# Tuning a minibinder against the UPF0122 protein GT589_05385

The starting design is a 93-residue helical minibinder that lays its second helix across the target, the UPF0122 protein GT589_05385 from Peptoclostridium (the sequence used may be one domain of it). Every structure and binding outcome here comes from computation, with nothing measured in the lab.

Target sequence: MDLDKVVEISVLYDFYGGLLTDKQRDVVNLYYNEDYSLSEISENLQISRQAVYDTLKRAVKILKEYECKLKLLEKLYARNDLVEEINEGLAQLGEMTENTGCSEMADLIQRLKDCCRELLK

Starting binder sequence: SAKEEFRRRLEEIYEIRVREKIEEFASQLTGPGANLIKRYIEVLGGRIYRRYLRKVKDVDEDDLEDLKEEFVRELRELFSAARRLLEKLLASR

In silico complex, binder last:
């Protein structure tokens, strides 16, 4: 199994898994998140291996199509890049104002850095 | 039960080791690279962890320590692969 593909699909599932049918979600979750083999899923859900594979293939296609159209993952990464630039700027401001002794400014800078930390979770 | 206590022990090992490696590796990167290596470790580590939780059902209590050692070894293998990914990301700067 291509581990880069596993990570990609697992992340897409976090964004778009709610848009899959219950059966598709179960199969994708077992395979990509739980590390079940096709045979194990087949036994667990009492369907053929071919049905598992076909369900996976269709579900993965749907997840990729949603990202192609909506780009939520791409936008999240772009937002995180901007938040990191803000965080770097805040660190620079902290250095530039370090000798002023202004506790209100230091508190504000820290609160903004805390906001950046929350956004990057 | 011995198995329930063991599952809790696996969870503690998993949480500590994964958190430590994410902090170690992601701190060396910025932006998309940090996100990528974090997701790499979380997703693949989680898959290993959940697979070993399932294995507990089928293992005799006398063999639980061996199962733990296998789990730790697989995590170390993942972290070695993650280090190679880290090196690639650093080289592409």
């Amino acid at each position: 199994m291509d581990l880069d593909k596993v990570v990609e699909i697992s992340v897409l599932y976090d964004f778009y898994g709610g848009l899959l049918t219950d059966k598709q979600r179960d199969v994708v979750n077992l395979y990509y998140n739980e590390d079940y083999s096709l045979s194990e899923i087949s036994e667990n859900l009492q369907i053929s291996r071919q049905a598992v594979y076909d369900t996976l293939k269709r579900a993965v296609k749907i997840l990729k199509e949603y990202e192609c159209k909506l780009k939520l993952l791409e936008k999240l990464y772009a937002r995180n890049d901007l938040v990191e630039e803000i965080n770097e700027g805040l660190a620079q401001l902290g250095e530039m104002t370090e000798n002023t002794g202004c506790s209100e400014m230091a508190d504000l800078i820290q609160r903004l850095k805390d906001c950046c930390r929350e956004l990057l979770k | 039960s011995a198995k329930e206590e063991f599952r809790r022990r696996l969870e503690e090992i998993y949480e500590i080791r994964v958190r430590e490696k994410i902090e170690e590796f992601a701190s060396q990167l910025t932006g998309p690279g940090a996100n990528l290596i974090k997701r790499y470790i979380e997703v693949l580590g989680g898959r290993i962890y959940r697979r070993y939780l399932r294995k507990v059902k089928d293992v005799d209590e006398d063999d639980l320590e061996d199962l733990k050692e296998e789990f730790v070894r697989e995590l170390r293998e993942l972290f070695s692969a993650a280090r190679r990914l880290l090196e690639k990301l650093l080289a592409s700067r």

At one end of that helix, binder Pro32 and Asn35 rest on target Asp81 and Tyr77, respectively. In the middle, binder Arg39, Val43 and Leu44 cover a mostly nonpolar patch made of target Leu3, Val6, Val7, Ser10 and Val11. Further along, binder Arg47, Arg50, Arg51 and Arg54 face the target stretch from Tyr31 to Tyr36, which includes the acidic Glu34 and Asp35.

Each trial mutates the best design so far, called the baseline, and is compared with it.

## Trial 1: R39N and R51L

Predicted binding is sharply reduced, and the model can no longer place the binder with confidence. In the baseline, Arg39 lies against target Val11 and Arg51 forms a salt bridge with target Asp35. Asparagine has less reach and leucine has no charge, so either mutation could be responsible. Neither is kept.

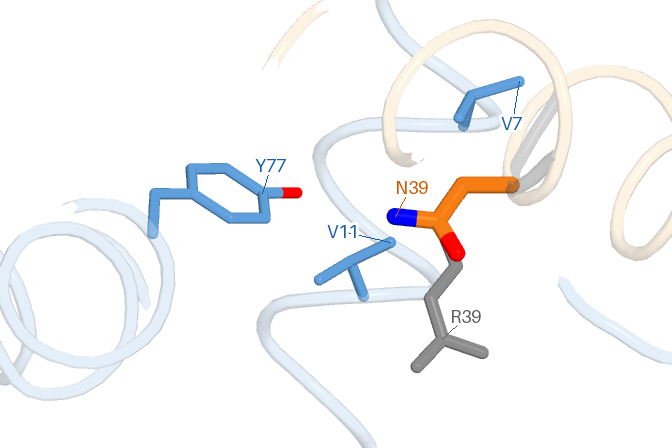
R39N laid onto the baseline pose near target Val7, Val11 and Tyr77, with the old side chain gray, the new one orange and target residues blue. The close-ups each come from a single predicted structure, whose polar contacts are dashed; the text follows the consensus of the predictions, so the two can differ.

## Trial 2: P32S

Computed binding goes up. Proline only rests against target Asp81, whereas serine hydrogen bonds to it through both backbone and side chain. The likely reason is that serine supplies two donors that proline lacks, an amide NH and a hydroxyl, both suited to a carboxylate. Binder Thr30 also picks up a contact with target Glu84. P32S joins the baseline.

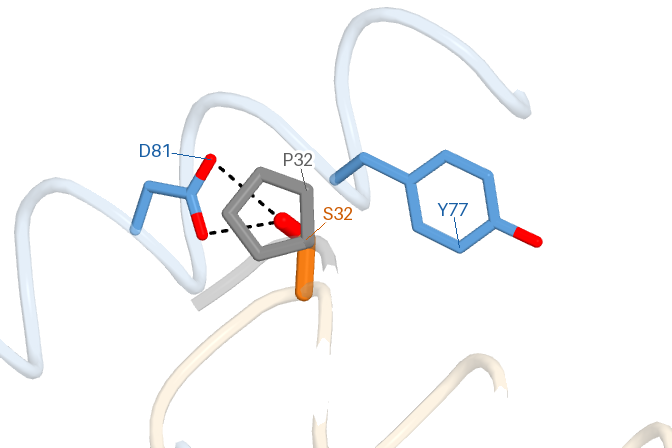
P32S beside target Tyr77 and Asp81.

## Trial 3: R54K

This mutation is predicted to be very damaging, leaving no reliable pose. Arg54 hydrogen bonds to the backbone of target Glu34 and Asp35 and leans on target Tyr36. Lysine keeps the charge, so the loss suggests that arginine's flat guanidinium group, with its several donors, is what matters. Arg54 stays.

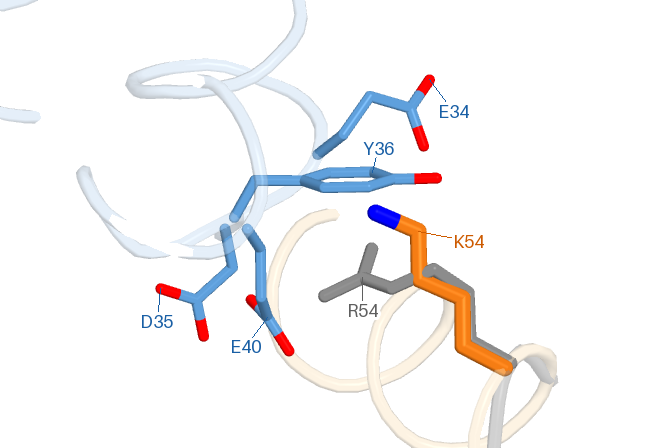
R54K laid onto the baseline pose near target Glu34, Asp35 and Tyr36.

## Trial 4: R50S

Predicted binding is essentially unchanged. Serine still touches target Glu34, but gives up arginine's salt bridge to it and a hydrogen bond to the backbone of target Asn33. Those interactions seem to add little, perhaps because water can satisfy the same groups. With no gain, the baseline keeps Arg50.

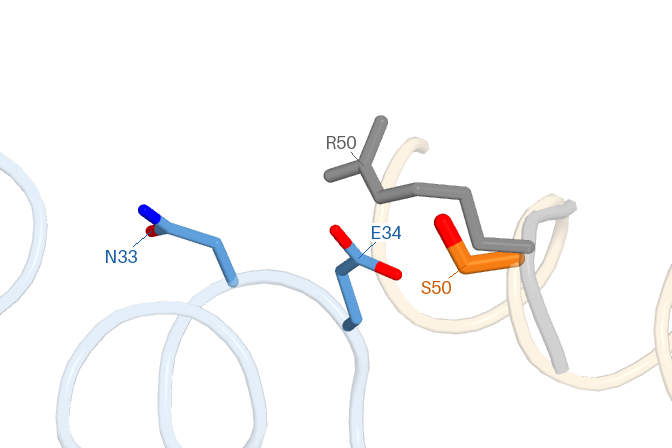
R50S beside target Asn33 and Glu34.

## Trial 5: R39F

The variant is far inferior by the score and is dropped. Arg39 contacts target Val11, a seemingly reasonable neighbor for phenylalanine, yet the complex becomes too uncertain to interpret. A rigid ring may fit poorly where a flexible chain fits, though no new contacts are available to confirm that.

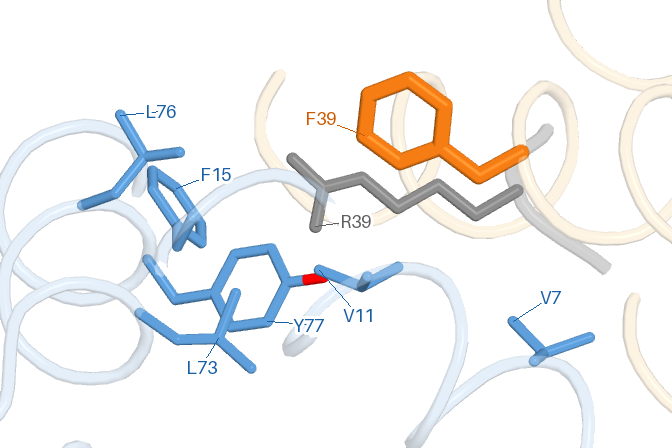
R39F among target Val7, Val11, Leu73, Leu76 and Tyr77.

## Trial 6: R47M

Computed binding falls steeply, and no convincing pose remains. Arg47 touches target Val6, Tyr32, Asn33 and Asp35, hydrogen bonds to the backbone of target Tyr31 and Tyr32, and forms a salt bridge with that same Asp35. Methionine can mimic arginine's greasy stem but not its polar tip, which probably explains the loss. Arg47 is retained.

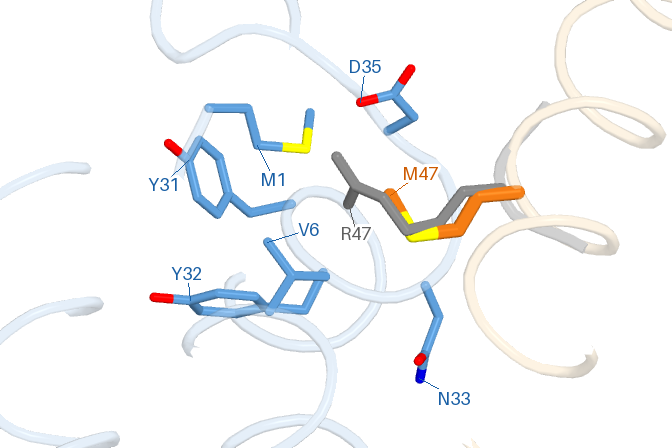
R47M near target Val6, Tyr31, Tyr32, Asn33 and Asp35.

## Trial 7: R54W

Tryptophan here is expected to hurt badly, and the binder's placement becomes unreliable. An indole could in principle lie against target Tyr36, but it is uncharged and has just one donor. It probably cannot reproduce arginine's bonds to the backbone of target Glu34 and Asp35. The baseline stands.

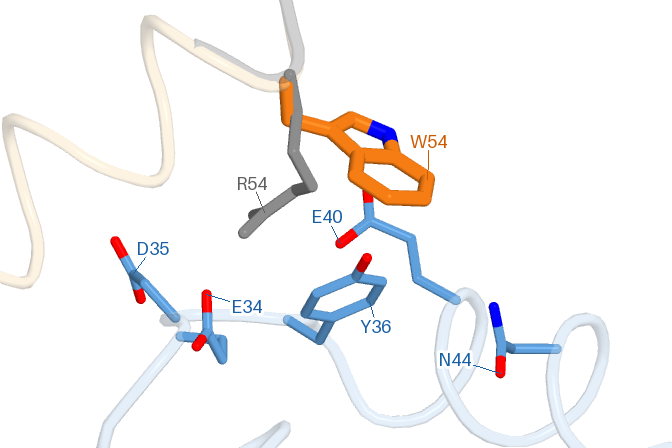
R54W laid onto the baseline pose near target Glu34, Asp35, Tyr36 and Glu40.

## Trial 8: S32A and R47T

Together these greatly reduce predicted binding, with no trustworthy pose. Alanine removes the hydroxyl that bonds to target Asp81, while threonine is short and neutral where arginine reaches target Tyr31, Tyr32 and Asp35. Trial 6 makes position 47 the likelier cause, but the pair does not separate the effects. Both are discarded.

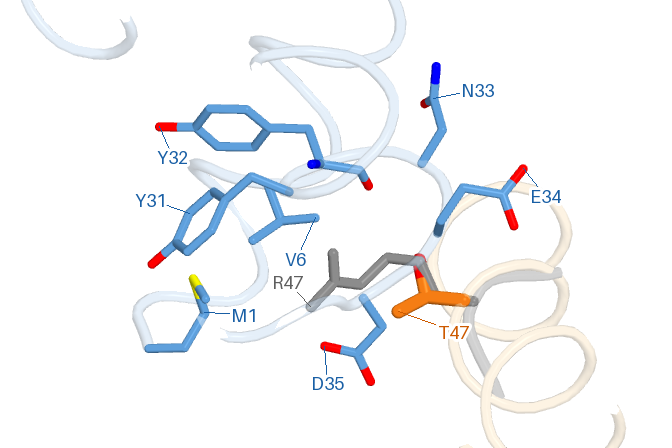
R47T laid onto the baseline pose near target Val6, Tyr31, Tyr32 and Asp35.

## Trial 9: R47K

Even this conservative swap is predicted to be highly damaging, and the model settles on no clear arrangement. Lysine could still pair with target Asp35, but its single amine is unlikely to also span the backbone of target Tyr31 and Tyr32. As at position 54, charge alone looks insufficient, and arginine stays.

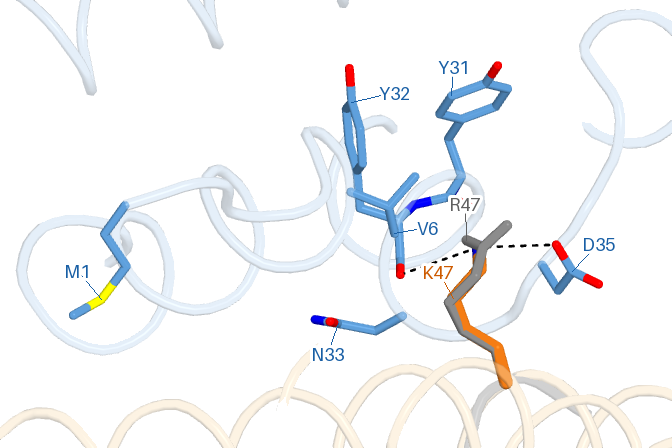
R47K near target Val6, Tyr31, Tyr32 and Asp35.

## Trial 10: T30K and N35L

Predicted binding is greatly improved. In the loop before the binder's second helix, Lys30 keeps threonine's contact with target Glu84 and extends to a salt bridge with target Glu88. Leu35 keeps asparagine's contact with target Tyr77 and adds target Leu76. A long cation suits the acidic pair and leucine suits the nonpolar pair, so both may contribute. The two are carried forward.

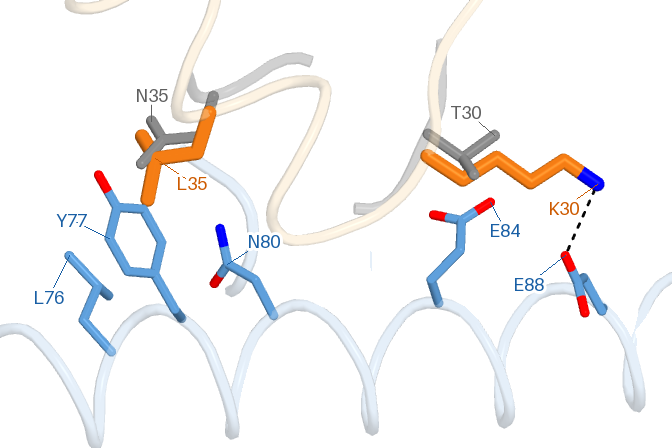
T30K and N35L with target Leu76, Tyr77, Glu84 and Glu88.

## Trial 11: L36M and R47N

Computed binding goes down, although the binder stays docked. Met36 sits against target Tyr77, which leucine only grazes. Asn47 still touches target Asn33 and bonds to the backbone of target Tyr32, but loses the Tyr31 bond, the Asp35 salt bridge and the Val6 contact. Those losses plausibly outweigh any benefit from methionine, and the pose may survive because the baseline is now predicted to be stronger. Neither mutation is adopted.

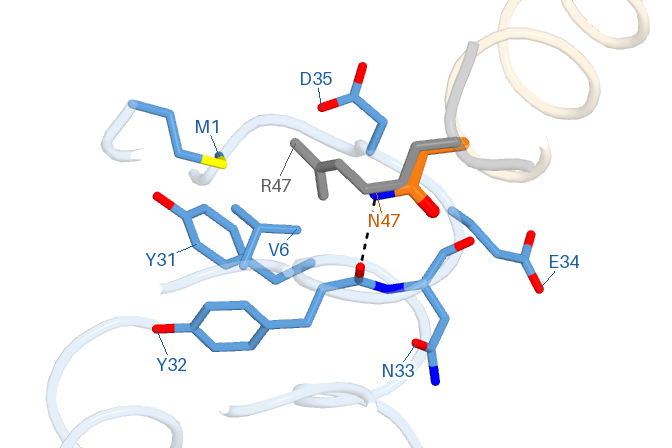
R47N near target Val6, Tyr31, Tyr32, Asn33 and Asp35.

## Trial 12: K30N and R54S

This pair is much inferior by the score, and its docking is uncertain. Asparagine cannot form lysine's salt bridge with target Glu88, and serine probably falls short of the backbone of target Glu34 and Asp35. Since changing Arg54 alone has produced losses this large, the trial says little about Lys30. The baseline keeps both residues.

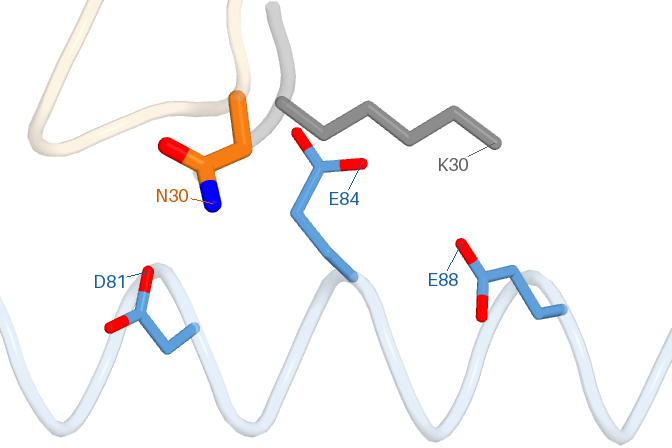
K30N near target Asp81, Glu84 and Glu88.

## Trial 13: R54E

The charge reversal is expected to hurt severely, and it yields no dependable complex. Glutamate cannot donate arginine's hydrogen bonds to the target backbone, and it brings negative charge toward target Glu34 and Asp35. Repulsion may contribute, but lysine's result points to the lost bonding geometry as the shared cause. R54E is set aside.

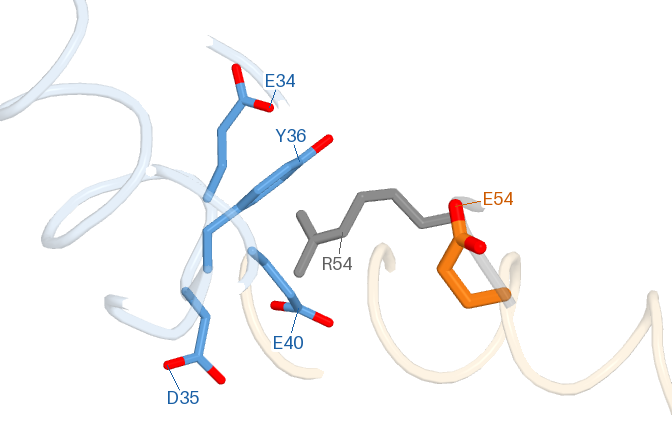
R54E near target Glu34, Asp35, Tyr36 and Glu40.

## Trial 14: L44W and R54L

Predicted binding drops a long way, and the binder has no well-defined position. Leu44 nestles against target Leu3, Val6 and Val7, where tryptophan may be too bulky. However, leucine at 54 also removes the donors that engage the target backbone, which could explain the result by itself. Neither goes forward.

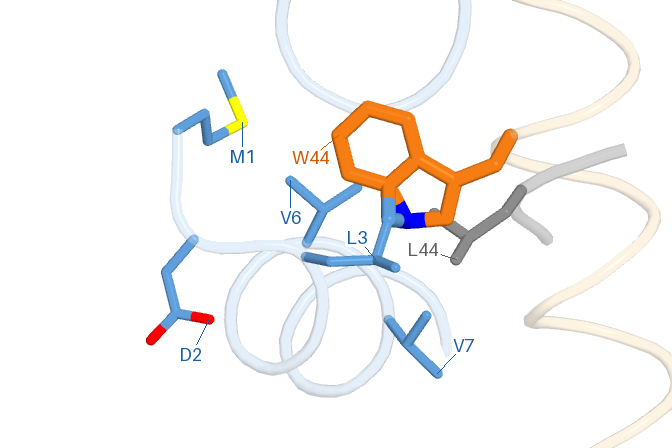
L44W near target Leu3, Val6 and Val7.

## Trial 15: V43A and L44A

Trimming both side chains is predicted to be strongly damaging. Ala43 keeps target Val7 but loses Ser10, and Ala44 merely brushes target Leu3, losing Val6 and Val7. Elsewhere, binder Arg39 gains a salt bridge with target Asp14 and binder Tyr40 meets target Leu3, but these do not compensate. The patch appears to need more nonpolar bulk than two alanines offer, so Val43 and Leu44 remain.

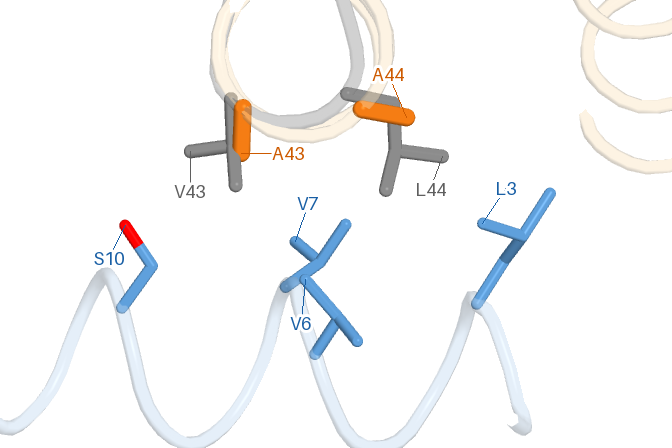
V43A and L44A over target Leu3, Val6, Val7 and Ser10.

## Trial 16: L36K and R39Q

The combination is predicted to be advantageous. Where leucine hardly reaches target Tyr77, Lys36 lies against both that ring and target Leu3, presumably using its long carbon chain. Gln39 keeps arginine's contact with target Val11 and adds packing and a hydrogen bond to target Tyr77. Glutamine may offer a reach and polarity that asparagine and phenylalanine do not, though the credit belongs to the pair. Both enter the baseline.

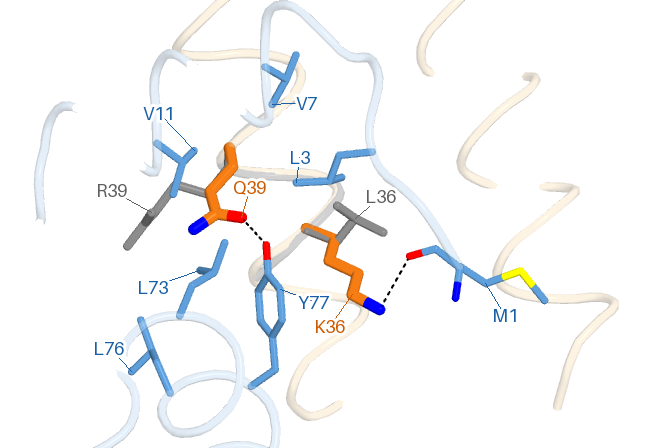
L36K and R39Q with target Leu3, Val7, Val11 and Tyr77.

## Trial 17: R76E and L90K

These mutations are predicted to be tolerated, with no real change. Both lie on the binder's third helix, and neither position makes a lasting contact with the target before or after. That probably explains why changing their charges matters so little. They are not kept.

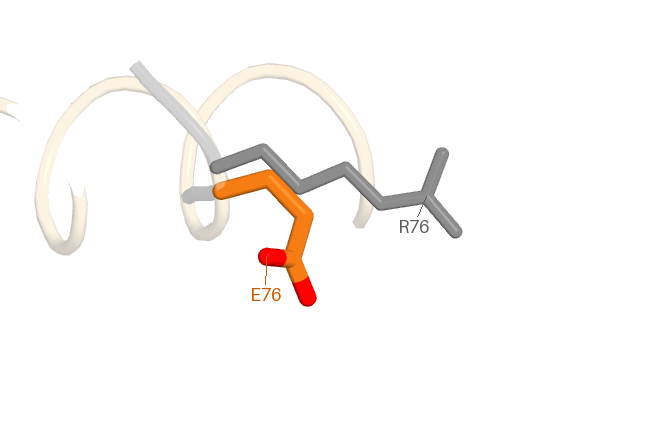
R76E, with no target residue close enough to be drawn.

## Trial 18: R50K and E65Q

Computed binding holds about level. Lys50 still touches target Glu34 but loses arginine's hydrogen bond to the backbone of target Asn33. Position 65, on the binder's third helix, stays out of steady contact as either residue. The baseline is left alone.

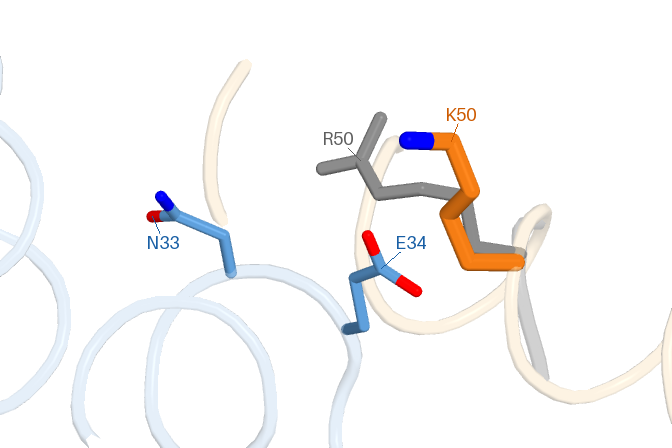
R50K beside target Asn33 and Glu34.

## Trial 19: R50K

On its own, R50K also leaves predicted binding about where it was. Again the contact with target Glu34 survives and the bond to target Asn33 goes. Together with R50S, this suggests that the bond is dispensable, and that E65Q masks no sizeable effect in trial 18. Arg50 stays by default.

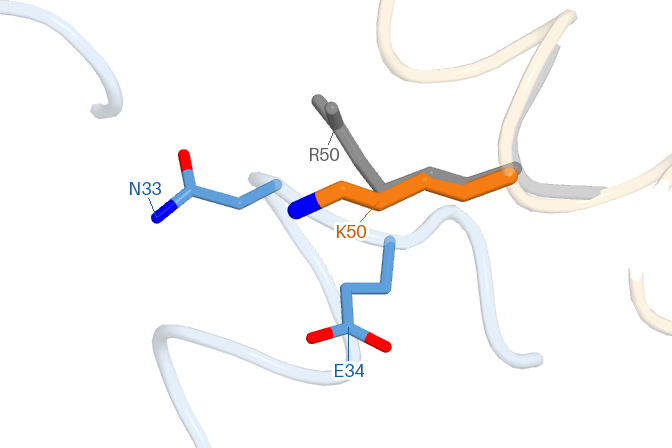
R50K as a single mutation, beside target Asn33 and Glu34.

## The best design

The baseline reached in trial 16 is the best overall, carrying T30K, P32S, N35L, L36K and R39Q. Its predicted binding is greatly improved over the start, and its interface is modelled with confidence.

Final binder sequence: SAKEEFRRRLEEIYEIRVREKIEEFASQLKGSGALKIKQYIEVLGGRIYRRYLRKVKDVDEDDLEDLKEEFVRELRELFSAARRLLEKLLASR

All five mutations cluster around the beginning of the second helix, where binder Ser32, Leu35, Lys36 and Gln39 now surround target Tyr77. Binder Tyr40 also touches target Asp4, and binder Leu89 touches target Met1, though no trial tests either position.

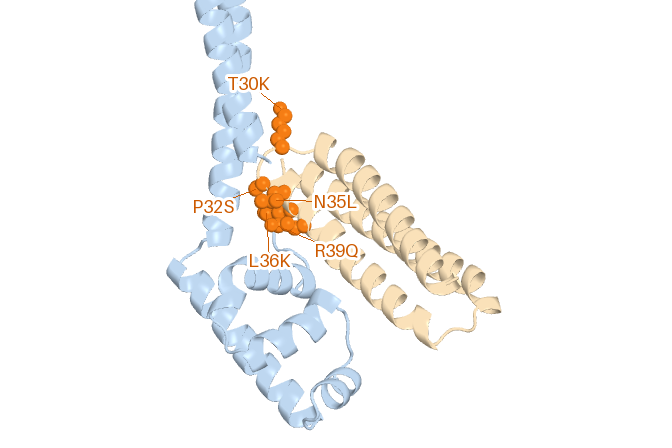
The whole final complex, with the target pale blue, the binder pale orange and side chains that differ from the start shown as orange spheres.

## What this target wants from a binder

The predictions favor arginine at binder positions 47 and 54, where it can hydrogen bond to the target backbone between Tyr31 and Asp35. Every variant replacing either one is predicted to bind worse, even with lysine. Binder Arg51 pairs with target Asp35 and is sensible to keep, although it is never tested alone.

In the middle, the predictions favor aliphatic side chains such as Val43 and Leu44 over target Val6 and Val7. Avoid shrinking both to alanine; whether anything larger fits remains open.

Around target Tyr77 and the acidic Asp81, Glu84 and Glu88, the favored binder residues are a small hydrogen bond donor at 32, a long cation at 30 with a nonpolar residue at 35, and a long flexible chain at 36 with glutamine at 39. Only Ser32 shows its benefit in isolation, and phenylalanine at 39 is one to avoid.

Binder position 50 accepts serine or lysine despite sitting at the interface, and the mutations tried at 65, 76 and 90 make little predicted difference, so these are the most promising places to adjust other properties.